# Binder mutations against a PTS sugar transporter subunit IIA

The target is PTS sugar transporter subunit IIA from Tissierellia.

Target sequence: MVDIIDKDLIEPELDLYSKEDIIKHLAFLMDKKNRLKNVSEYIKSVIDRENLTNTYVGYGVGIPHGKTDAVNVPTLAFAKIKNPVIWGEEEDLANLIFMIAVPEKSSSNEHLKILAALSRKLMDEEFKEKLLVTNSKDNLIKILNEVFE

Starting binder sequence: RRLFELLEEYAEFFSDEEKKEVAEVIIELLEAARKMDSEKSRFLLKMALLLAEALLESVEDDDDDDDDDDESIKKFIRSLIKAIIELVEEESEQ

This is the structural model for those sequences.
């Protein structure tokens, strides 16, 4: 089974200033790990979805995602944004980004499984606090793997 | 509350256990949101909305188009999404 998240898909202190740049950066990380067939198509899918309804859910959390044939395997990328970025309306500043990629033609419900597992963990304030207190990729990957236990 | 009960009933009609589990998470989020202050409540409602939208997409993607029996489930999920949106808007107006 391919791991949904990898240390190379984690940015502990990302210094970018716009939603689009953050999405592109995380997509390039995924592409470097061979998670995407077509990085440009995946980026377009994520931006199109964001333009329908933004994915800011509150408390600094944004969850950009895309389901497209441009994705090879289900993938989660994570970034802590050094300077919070608008992820919706002007007051919606995000500093924790969970980006999800899933293949469109998969018969599995990977999109649902990842979102549901993440939602369950985000209900737990301790989970979010643990992510905020460390910039170590080794610590962050351990915390993030709790989503999939 | 009435929507929560109907969602539980329709969860038994889903084609696989993964969609049923998502419905249960949506219920958990909605129940938690009722017990929280308005800011935490709004967060939980928005998470439930994201899940409900994803659930609708998954049901639509799995529709084989042979039969419209799934249409009542889709209509129910759309009603749930509308109700969650209204709750989110009420929290924003406070």
């Amino acid at each position: 089974m391919v791991d949904i998240i990898d240390k190379d898909l984690i940015e502990p202190e990302l210094d970018l200033y716009s939603k689009e740049d953050i999405i592109k950066h995380l997509a390039f990380l995924m592409d470097k790990k061979n998670r995407l067939k077509n990085v440009s198509e995946y980026i377009k899918s994520v931006i199109d979805r964001e333009n329908l309804t933004n994915t800011y859910v509150g408390y600094g959390v944004g969850i950009p995602h895309g389901k497209t044939d441009a994705v090879n395997v289900p993938t989660l990328a994570f970034a802590k944004i050094k300077n919070p970025v608008i992820w919706g309306e002007e007051e919606d500043l995000a500093n924790l980004i969970f980006m999800i990629a899933v293949p469109e033609k998969s018969s599995s419900n990977e999109h649902l499984k990842i979102l549901a597992a993440l939602s369950r963990k985000l209900m737990d304030e301790e989970f979010k606090e643990k992510l905020l207190v460390t910039n170590s990729k080794d610590n962050l990957i351990k915390i993030l793997n709790e989503v999939f236990e | 509350r009435r929507l929560f009960e109907l969602l539980e009933e329709y969860a038994e009609f889903f084609s696989d256990e993964e969609k049923k589990e998502v419905a249960e998470v949506i219920i958990e989020l909605l129940e938690a949101a009722r017990k929280m202050d308005s800011e935490k409540s709004r967060f939980l409602l928005k998470m439930a909305l994201l899940l409900a939208e994803a659930l609708l997409e998954s049901v639509e993607d799995d529709d084989d188009d042979d039969d419209d029996d799934d249409e009542s489930i889709k209509k129910f999920i759309r009603s749930l999404i509308k109700a969650i949106i209204e709750l989110v808007e009420e929290e924003s107006e406070q």

Every structure and every outcome below is computed by a structure prediction model; nobody has measured binding.

## E18N + K19M + V22A + A32R

What happens when four positions along the binder's helix 2 change together: Glu18 to Asn, Lys19 to Met, Val22 to Ala and Ala32 to Arg?

Result: This mutant ranks better than the starting design, and all four mutations carry forward into the parent sequence. Binder Glu18 had a salt bridge with target Lys113 and a hydrogen bond to target Asn109. Asn18 gives these up, but its side chain hydrogen-bonds to the backbone of target Ser108 and it still rests against Lys113. Lys19 trades a hydrogen bond to Asn109 for Met19's contact with target Leu112, while Ala22 keeps only a marginal touch on that leucine. Arg32 gains contact with target Met123, which Ala32 did not reach. A likely contributor is Met19, whose nonpolar side chain suits Leu112 better than a charged lysine would, but the four mutations are not separated.

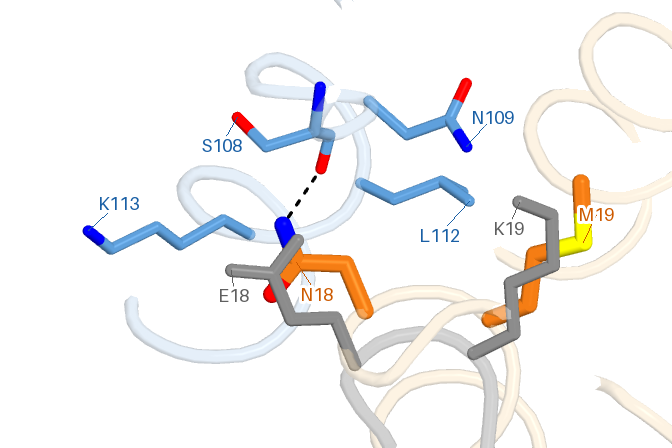
Close-up of E18N and K19M near target Ser108, Asn109, Leu112 and Lys113, with the old side chains gray, the new ones orange and the target's residues blue. Each close-up shows one of several predicted models, with close polar atoms joined by dashes; the discussion ignores those that don't recur across predictions.

## L3Y + R42I

Leu3 lies in the binder's helix 1 and Arg42 in helix 3. What do Tyr3 and Ile42 do to the prediction?

Result: The double mutant comes out ahead of the parent sequence in the prediction, so both mutations are kept. The contacts offer little explanation. Position 3 has no lasting contact with the target before or after, and position 42 only grazes target Val57 in both versions. Elsewhere, binder Lys46 even loses its hydrogen bond to the backbone of target Tyr56. The gain may come from within the binder, but nothing here shows that.

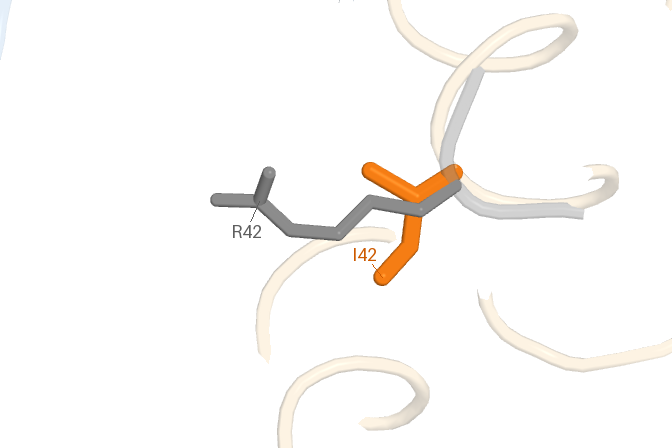
Close-up of R42I, with no target residue close enough to be drawn.

## E39R

Glu39 sits in helix 3 of the binder. Does reversing its charge, with Arg39, matter?

Result: The mutant scores about level with the parent sequence, which stays unchanged. Glu39 lies against target Tyr59, and Arg39 does the same. Both are long side chains that can cover part of an aromatic ring, which probably explains why the charge makes so little difference. As a single mutation, this is a clean test of the position.

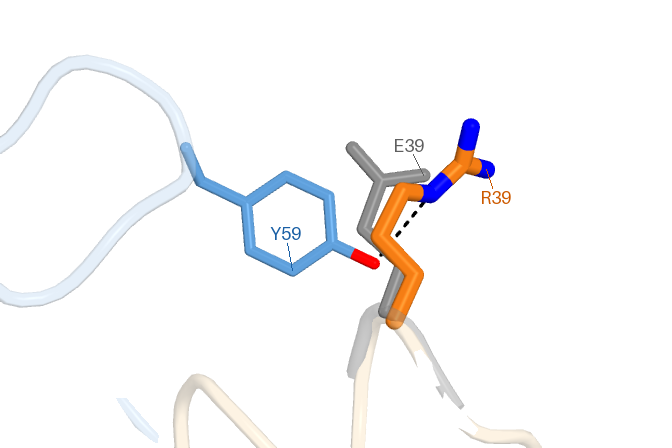
Close-up of E39R beside target Tyr59.

## V25K + E39T + L51M + E57D

Here one mutation falls in helix 2 (Val25 to Lys) and three in helix 3 (Glu39 to Thr, Leu51 to Met, Glu57 to Asp). How does the combination rank?

Result: It ranks far worse, and none of the four is kept. Val25 contacts target Arg120; Lys25 rests on target Ala116 instead. Thr39 still meets Tyr59, Met51 still covers target Leu115 and Ala116, and Asp57 touches target Lys67 as lightly as Glu57 did. Nearby, binder Glu21 loses its salt bridge with Arg120, and Met19 loses Leu112. One plausible reason is that Lys25 brings a positive charge into a neighborhood that already holds Arg120, though the other three mutations cannot be cleared.

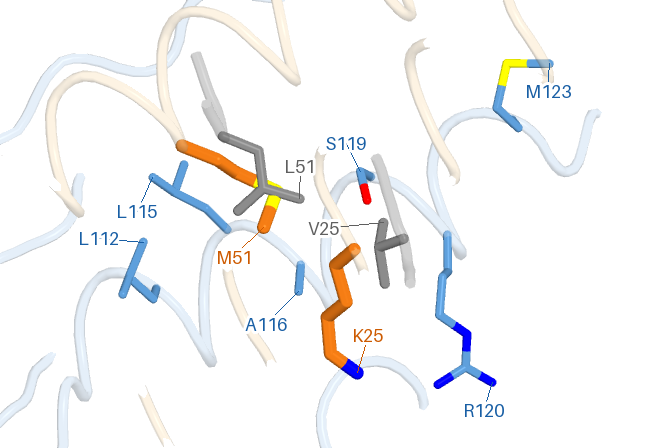
Close-up of L51M and V25K with target Leu112, Leu115, Ala116, Ser119, Arg120 and Met123.

## V25A + K46I

Now Val25 shrinks to Ala, while Lys46 in helix 3 becomes the uncharged Ile. What does the model make of the pair?

Result: This mutant, too, falls far below the parent sequence, and both mutations are dropped. Ala25 shifts from Arg120 to Ala116, and Ile46 holds the same contact with Val57 that Lys46 had. Since Ala is smaller than Val, it probably covers less of the target surface at position 25. The loss of charge at position 46 could also contribute, and this test cannot divide the blame.

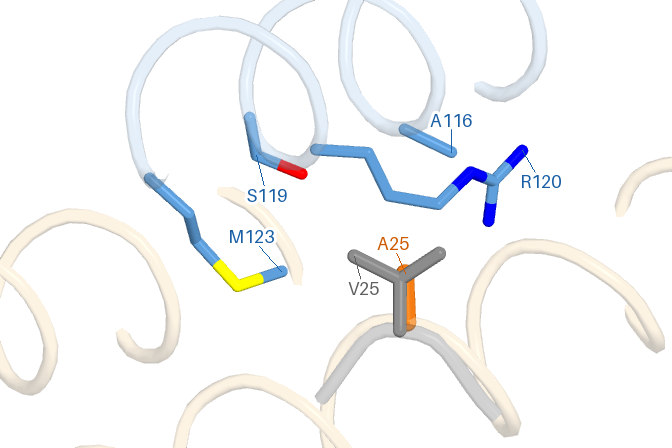
Close-up of V25A with target Ala116, Ser119, Arg120 and Met123.

## E28A + F43D

Glu28 is in helix 2 and Phe43 in helix 3. What follows if the first becomes a small Ala and the second an acidic Asp?

Result: The double mutant ranks worse, so the parent sequence stands. Phe43 covers a patch of the target made of Val57, Gly58, Tyr59 and Leu122. Asp43 keeps only Gly58 and adds a hydrogen bond to the backbone of Tyr59. Ala28 still reaches Met123, as Glu28 did. The likeliest reason is that a short, charged side chain is a poor replacement for an aromatic one against a largely nonpolar patch, although E28A may share in the loss.

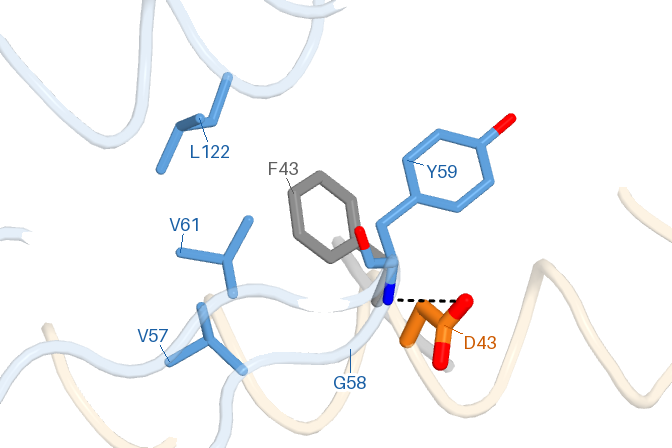
Close-up of F43D with target Val57, Gly58, Tyr59, Val61 and Leu122.

## L29P + F43M + L51K

Consider Pro at position 29, inside helix 2, together with Met43 and Lys51 in helix 3. Does the interface tolerate all three?

Result: In the prediction it does not; the mutant underperforms the parent sequence by a large margin and is discarded. Pro29 loses the contact Leu29 made with Met123. Met43 keeps Val57, Tyr59 and Leu122 and adds Met123, while Lys51 still lies along Leu115 and Ala116 and reaches Leu112. The contacts at 43 and 51 therefore look largely preserved. Proline commonly disrupts the middle of a helix, so L29P is a reasonable suspect, but it is not isolated.

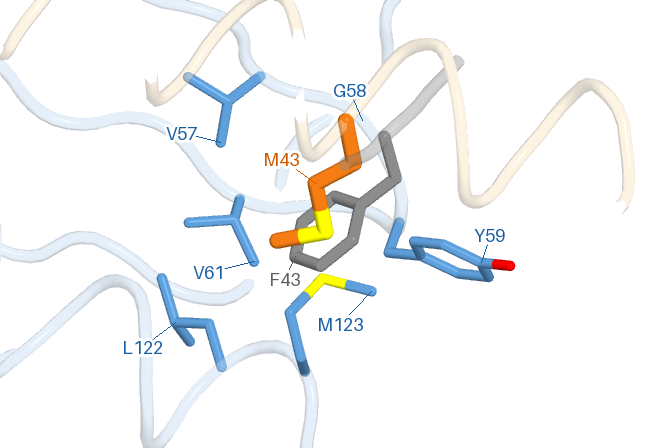
Close-up of F43M with target Val57, Gly58, Tyr59, Val61, Leu122 and Met123.

## D16N + L29I + E39Y + L51F

This set changes the loop residue Asp16 to Asn, Leu29 to Ile, Glu39 to Tyr and Leu51 to Phe. Where does it land?

Result: It scores far below the parent sequence, which is retained. The model cannot settle on a trustworthy arrangement of the complex, so there are no new contacts to interpret. In the parent, Asp16 hydrogen-bonds to Asn109, Leu29 meets Met123, Glu39 lies on Tyr59, and Leu51 covers Leu115 and Ala116. Phe51 is bulkier than Leu and might not fit, but with four mutations at once that remains a guess.

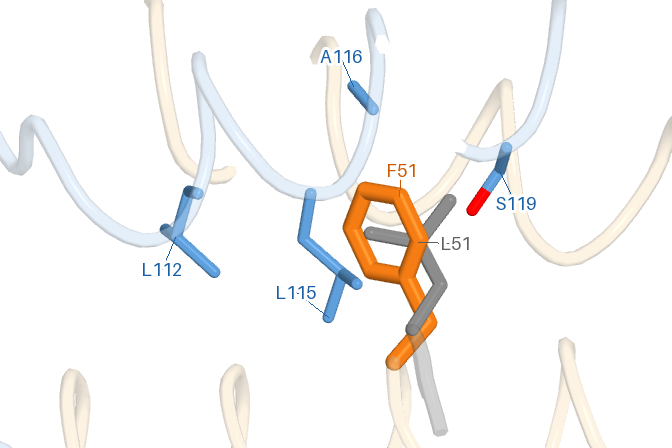
Close-up of L51F with target Leu112, Leu115, Ala116 and Ser119.

## I27A + M47Q + S92K

Ile27 is in helix 2, Met47 in helix 3 and Ser92 in helix 4. How does the mutant with Ala27, Gln47 and Lys92 compare?

Result: It outperforms the parent sequence in silico, and the three mutations join it. Only position 47 has lasting contact with the target. Met47 touches Val57, Ile63, Ser119 and Leu122; Gln47 keeps just Val57 and Leu122. Fewer contacts with a better rank means that the interface does not explain the gain, and any of the three mutations could be responsible.

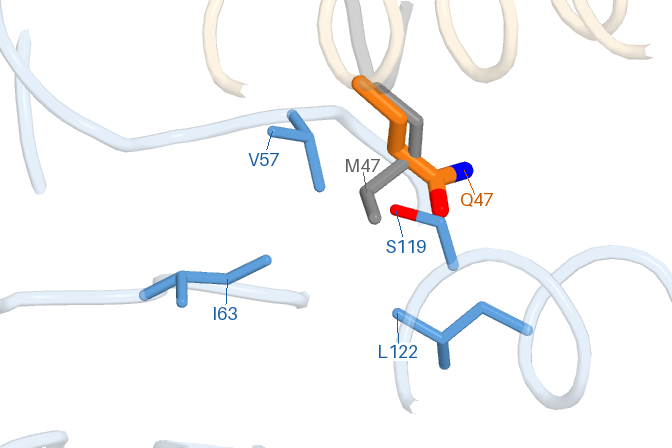
Close-up of M47Q with target Val57, Ile63, Ser119 and Leu122.

## E39R + R78K

Arg39 returns in the updated parent sequence, now alongside Lys78 in helix 4. Is the answer different this time?

Result: The mutant is again roughly level with the parent sequence, and neither mutation is adopted. Arg39 stays against Tyr59 just as Glu39 does, and position 78 has no lasting target contact with either residue. The swap at 78 also preserves the positive charge, so a flat outcome is unsurprising.

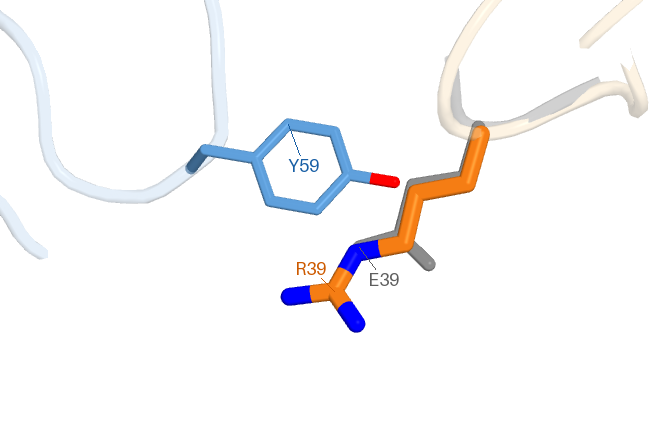
Close-up of E39R beside target Tyr59.

## E39A + K40R + L44I + Q47E

Four helix 3 positions change here: Ala39, Arg40, Ile44 and Glu47. Can they be combined?

Result: The mutant ranks far worse and is set aside. Ala39 has only a faint contact with Tyr59. Arg40 preserves the salt bridge that Lys40 makes with target Glu125. Ile44 loses a slight touch on Met123, and Glu47 swaps Leu122 for Ser119 while staying on Val57. A negative charge against nonpolar Val57 may be unfavorable, but the trimmed side chain at 39 is another candidate.

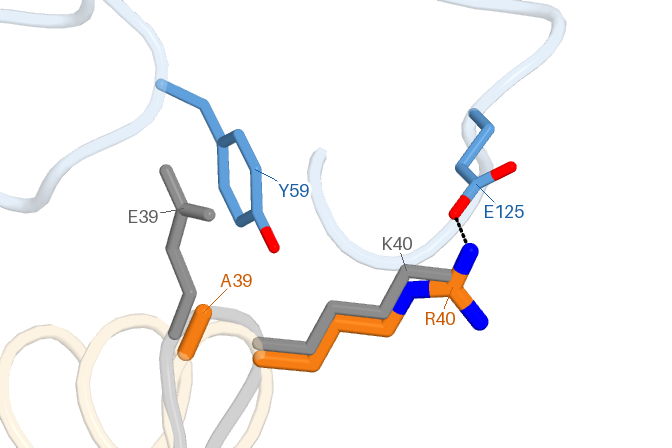
Close-up of K40R and E39A with target Tyr59 and Glu125.

## E71Q

Glu71 belongs to helix 4. What does removing its charge do?

Result: The prediction hardly moves, and the parent sequence keeps Glu71. Neither Glu71 nor Gln71 has lasting contact with the target, which fits the neutral outcome.

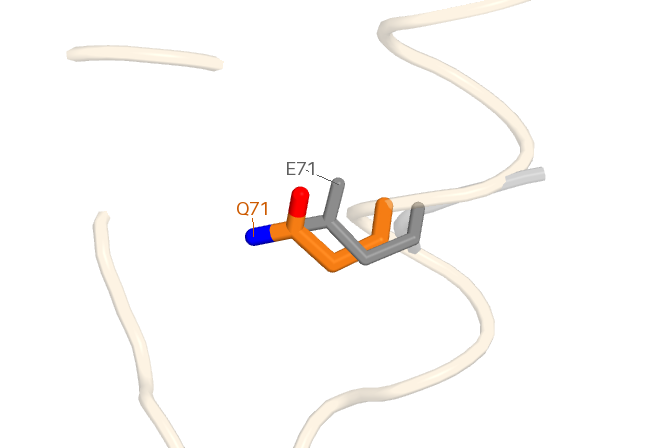
Close-up of E71Q, with no target residue close enough to be drawn.

## E28K + F43R + A54M + D61S

Lys28 reverses a charge in helix 2, while Arg43, Met54 and Ser61 alter helix 3. What is the combined effect?

Result: The mutant comes out behind the parent sequence and is rejected. Lys28 loses Glu28's salt bridge with Arg120, and Ser61 loses Asp61's salt bridge with Lys67. Arg43 gains a salt bridge with Glu125 but gives up Val57, Val61 and Leu122. Met54 adds contacts with target His65, His111, Leu112 and Leu115, which do not rescue the mutant. The loss of two opposite-charge pairs is a likely contributor, as is the loss of nonpolar contact at 43.

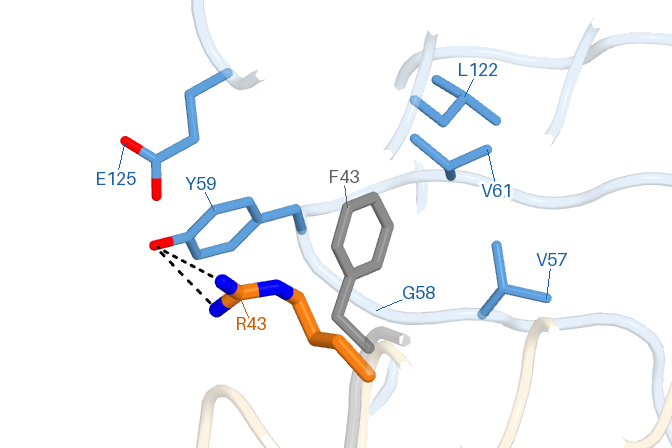
Close-up of F43R with target Val57, Gly58, Tyr59, Val61, Leu122 and Glu125.

## R34E

Arg34 lies in helix 2. Does exchanging its positive charge for a negative one change the ranking?

Result: Yes, this single mutation ranks better, and Glu34 enters the parent sequence. Neither residue has lasting contact with the target, so the contacts do not explain the gain. Because nothing else changes, though, the improvement belongs to R34E itself.

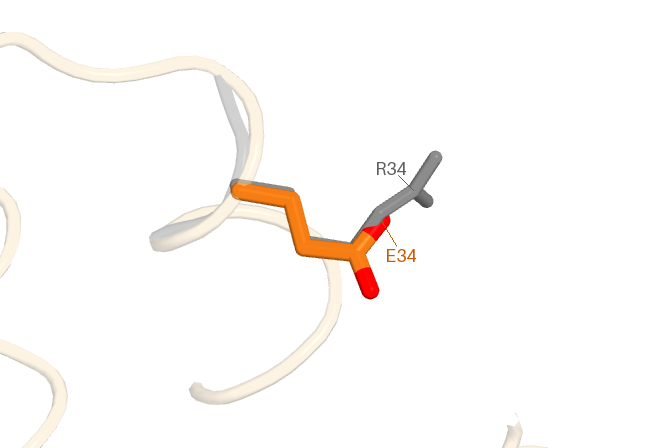
Close-up of R34E, with no target residue close enough to be drawn.

## L50I

Leu50 sits in helix 3. Is its close relative Ile equivalent?

Result: Nearly so: the mutant scores about the same, and Leu50 stays. Leu50 contacts target Thr55, Val57 and Ile63, whereas Ile50 keeps Thr55 and turns to Leu115. The two side chains are equal in size and both nonpolar, which probably accounts for the small effect.

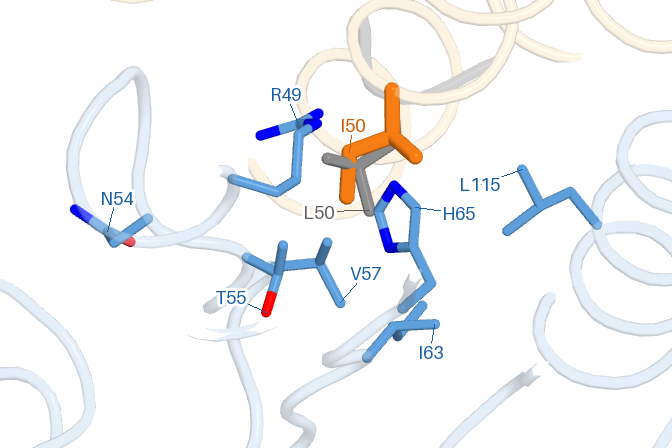
Close-up of L50I with target Arg49, Asn54, Thr55, Val57, Ile63, His65 and Leu115.

## The final sequence

The best design overall is the R34E mutant, which also carries E18N, K19M, V22A, A32R, L3Y, R42I, I27A, M47Q and S92K. It ranks far better than the starting design, and the model is confident in its predicted interface.

Final binder sequence: RRYFELLEEYAEFFSDENMKEAAEVIAELLERAEKMDSEKSIFLLKQALLLAEALLESVEDDDDDDDDDDESIKKFIRSLIKAIIELVEEEKEQ

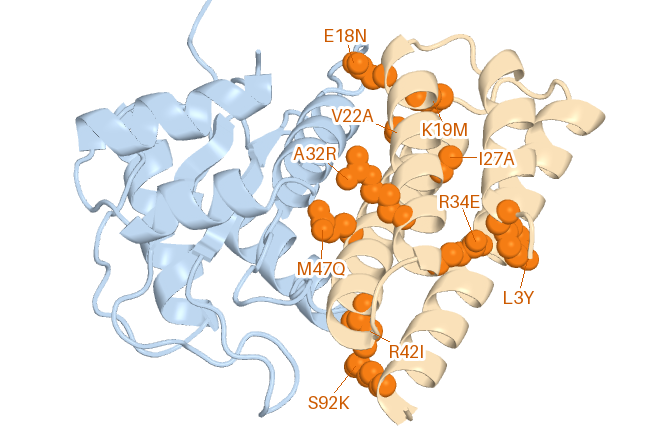
The whole final complex, with the target pale blue, the binder pale orange, and the side chains that differ from the start shown as orange spheres.

## What this target wants from a binder

The predictions favor two binder helices that offer nonpolar side chains in the middle and well-placed charges around them. Phe43 is the broadest contact, covering Val57, Gly58, Tyr59, Val61 and Leu122. Asp, Met and Arg there all appear in lower-ranked mutants, though always with other mutations. Leu51, against Leu115 and Ala116, and Leu29, against Met123, are also best left alone on present evidence, with the same caveat. At position 25, the predictions favor Val over Lys or Ala, and at position 19 a nonpolar Met suits Leu112.

Charges appear to work best opposite their partners: Glu21 and Glu28 near Arg120, Lys40 with Glu125, Glu53 with Arg49, and Asp61 with Lys67. Asp61 also lies near the like-charged Glu104, so that corner is not ideal. At the edge, Asp16 and Ser58 hydrogen-bond to Asn109, and Asn18 to the backbone of Ser108.

Some positions are forgiving. Position 39 accepts Glu or Arg against Tyr59, and position 50 accepts Leu or Ile. The predictions advise against proline within helix 2, and against placing acidic side chains on the nonpolar patch around Val57, though neither was tested alone. Finally, R34E shows that a position without target contact can still shift the prediction, so contacts alone are an incomplete guide.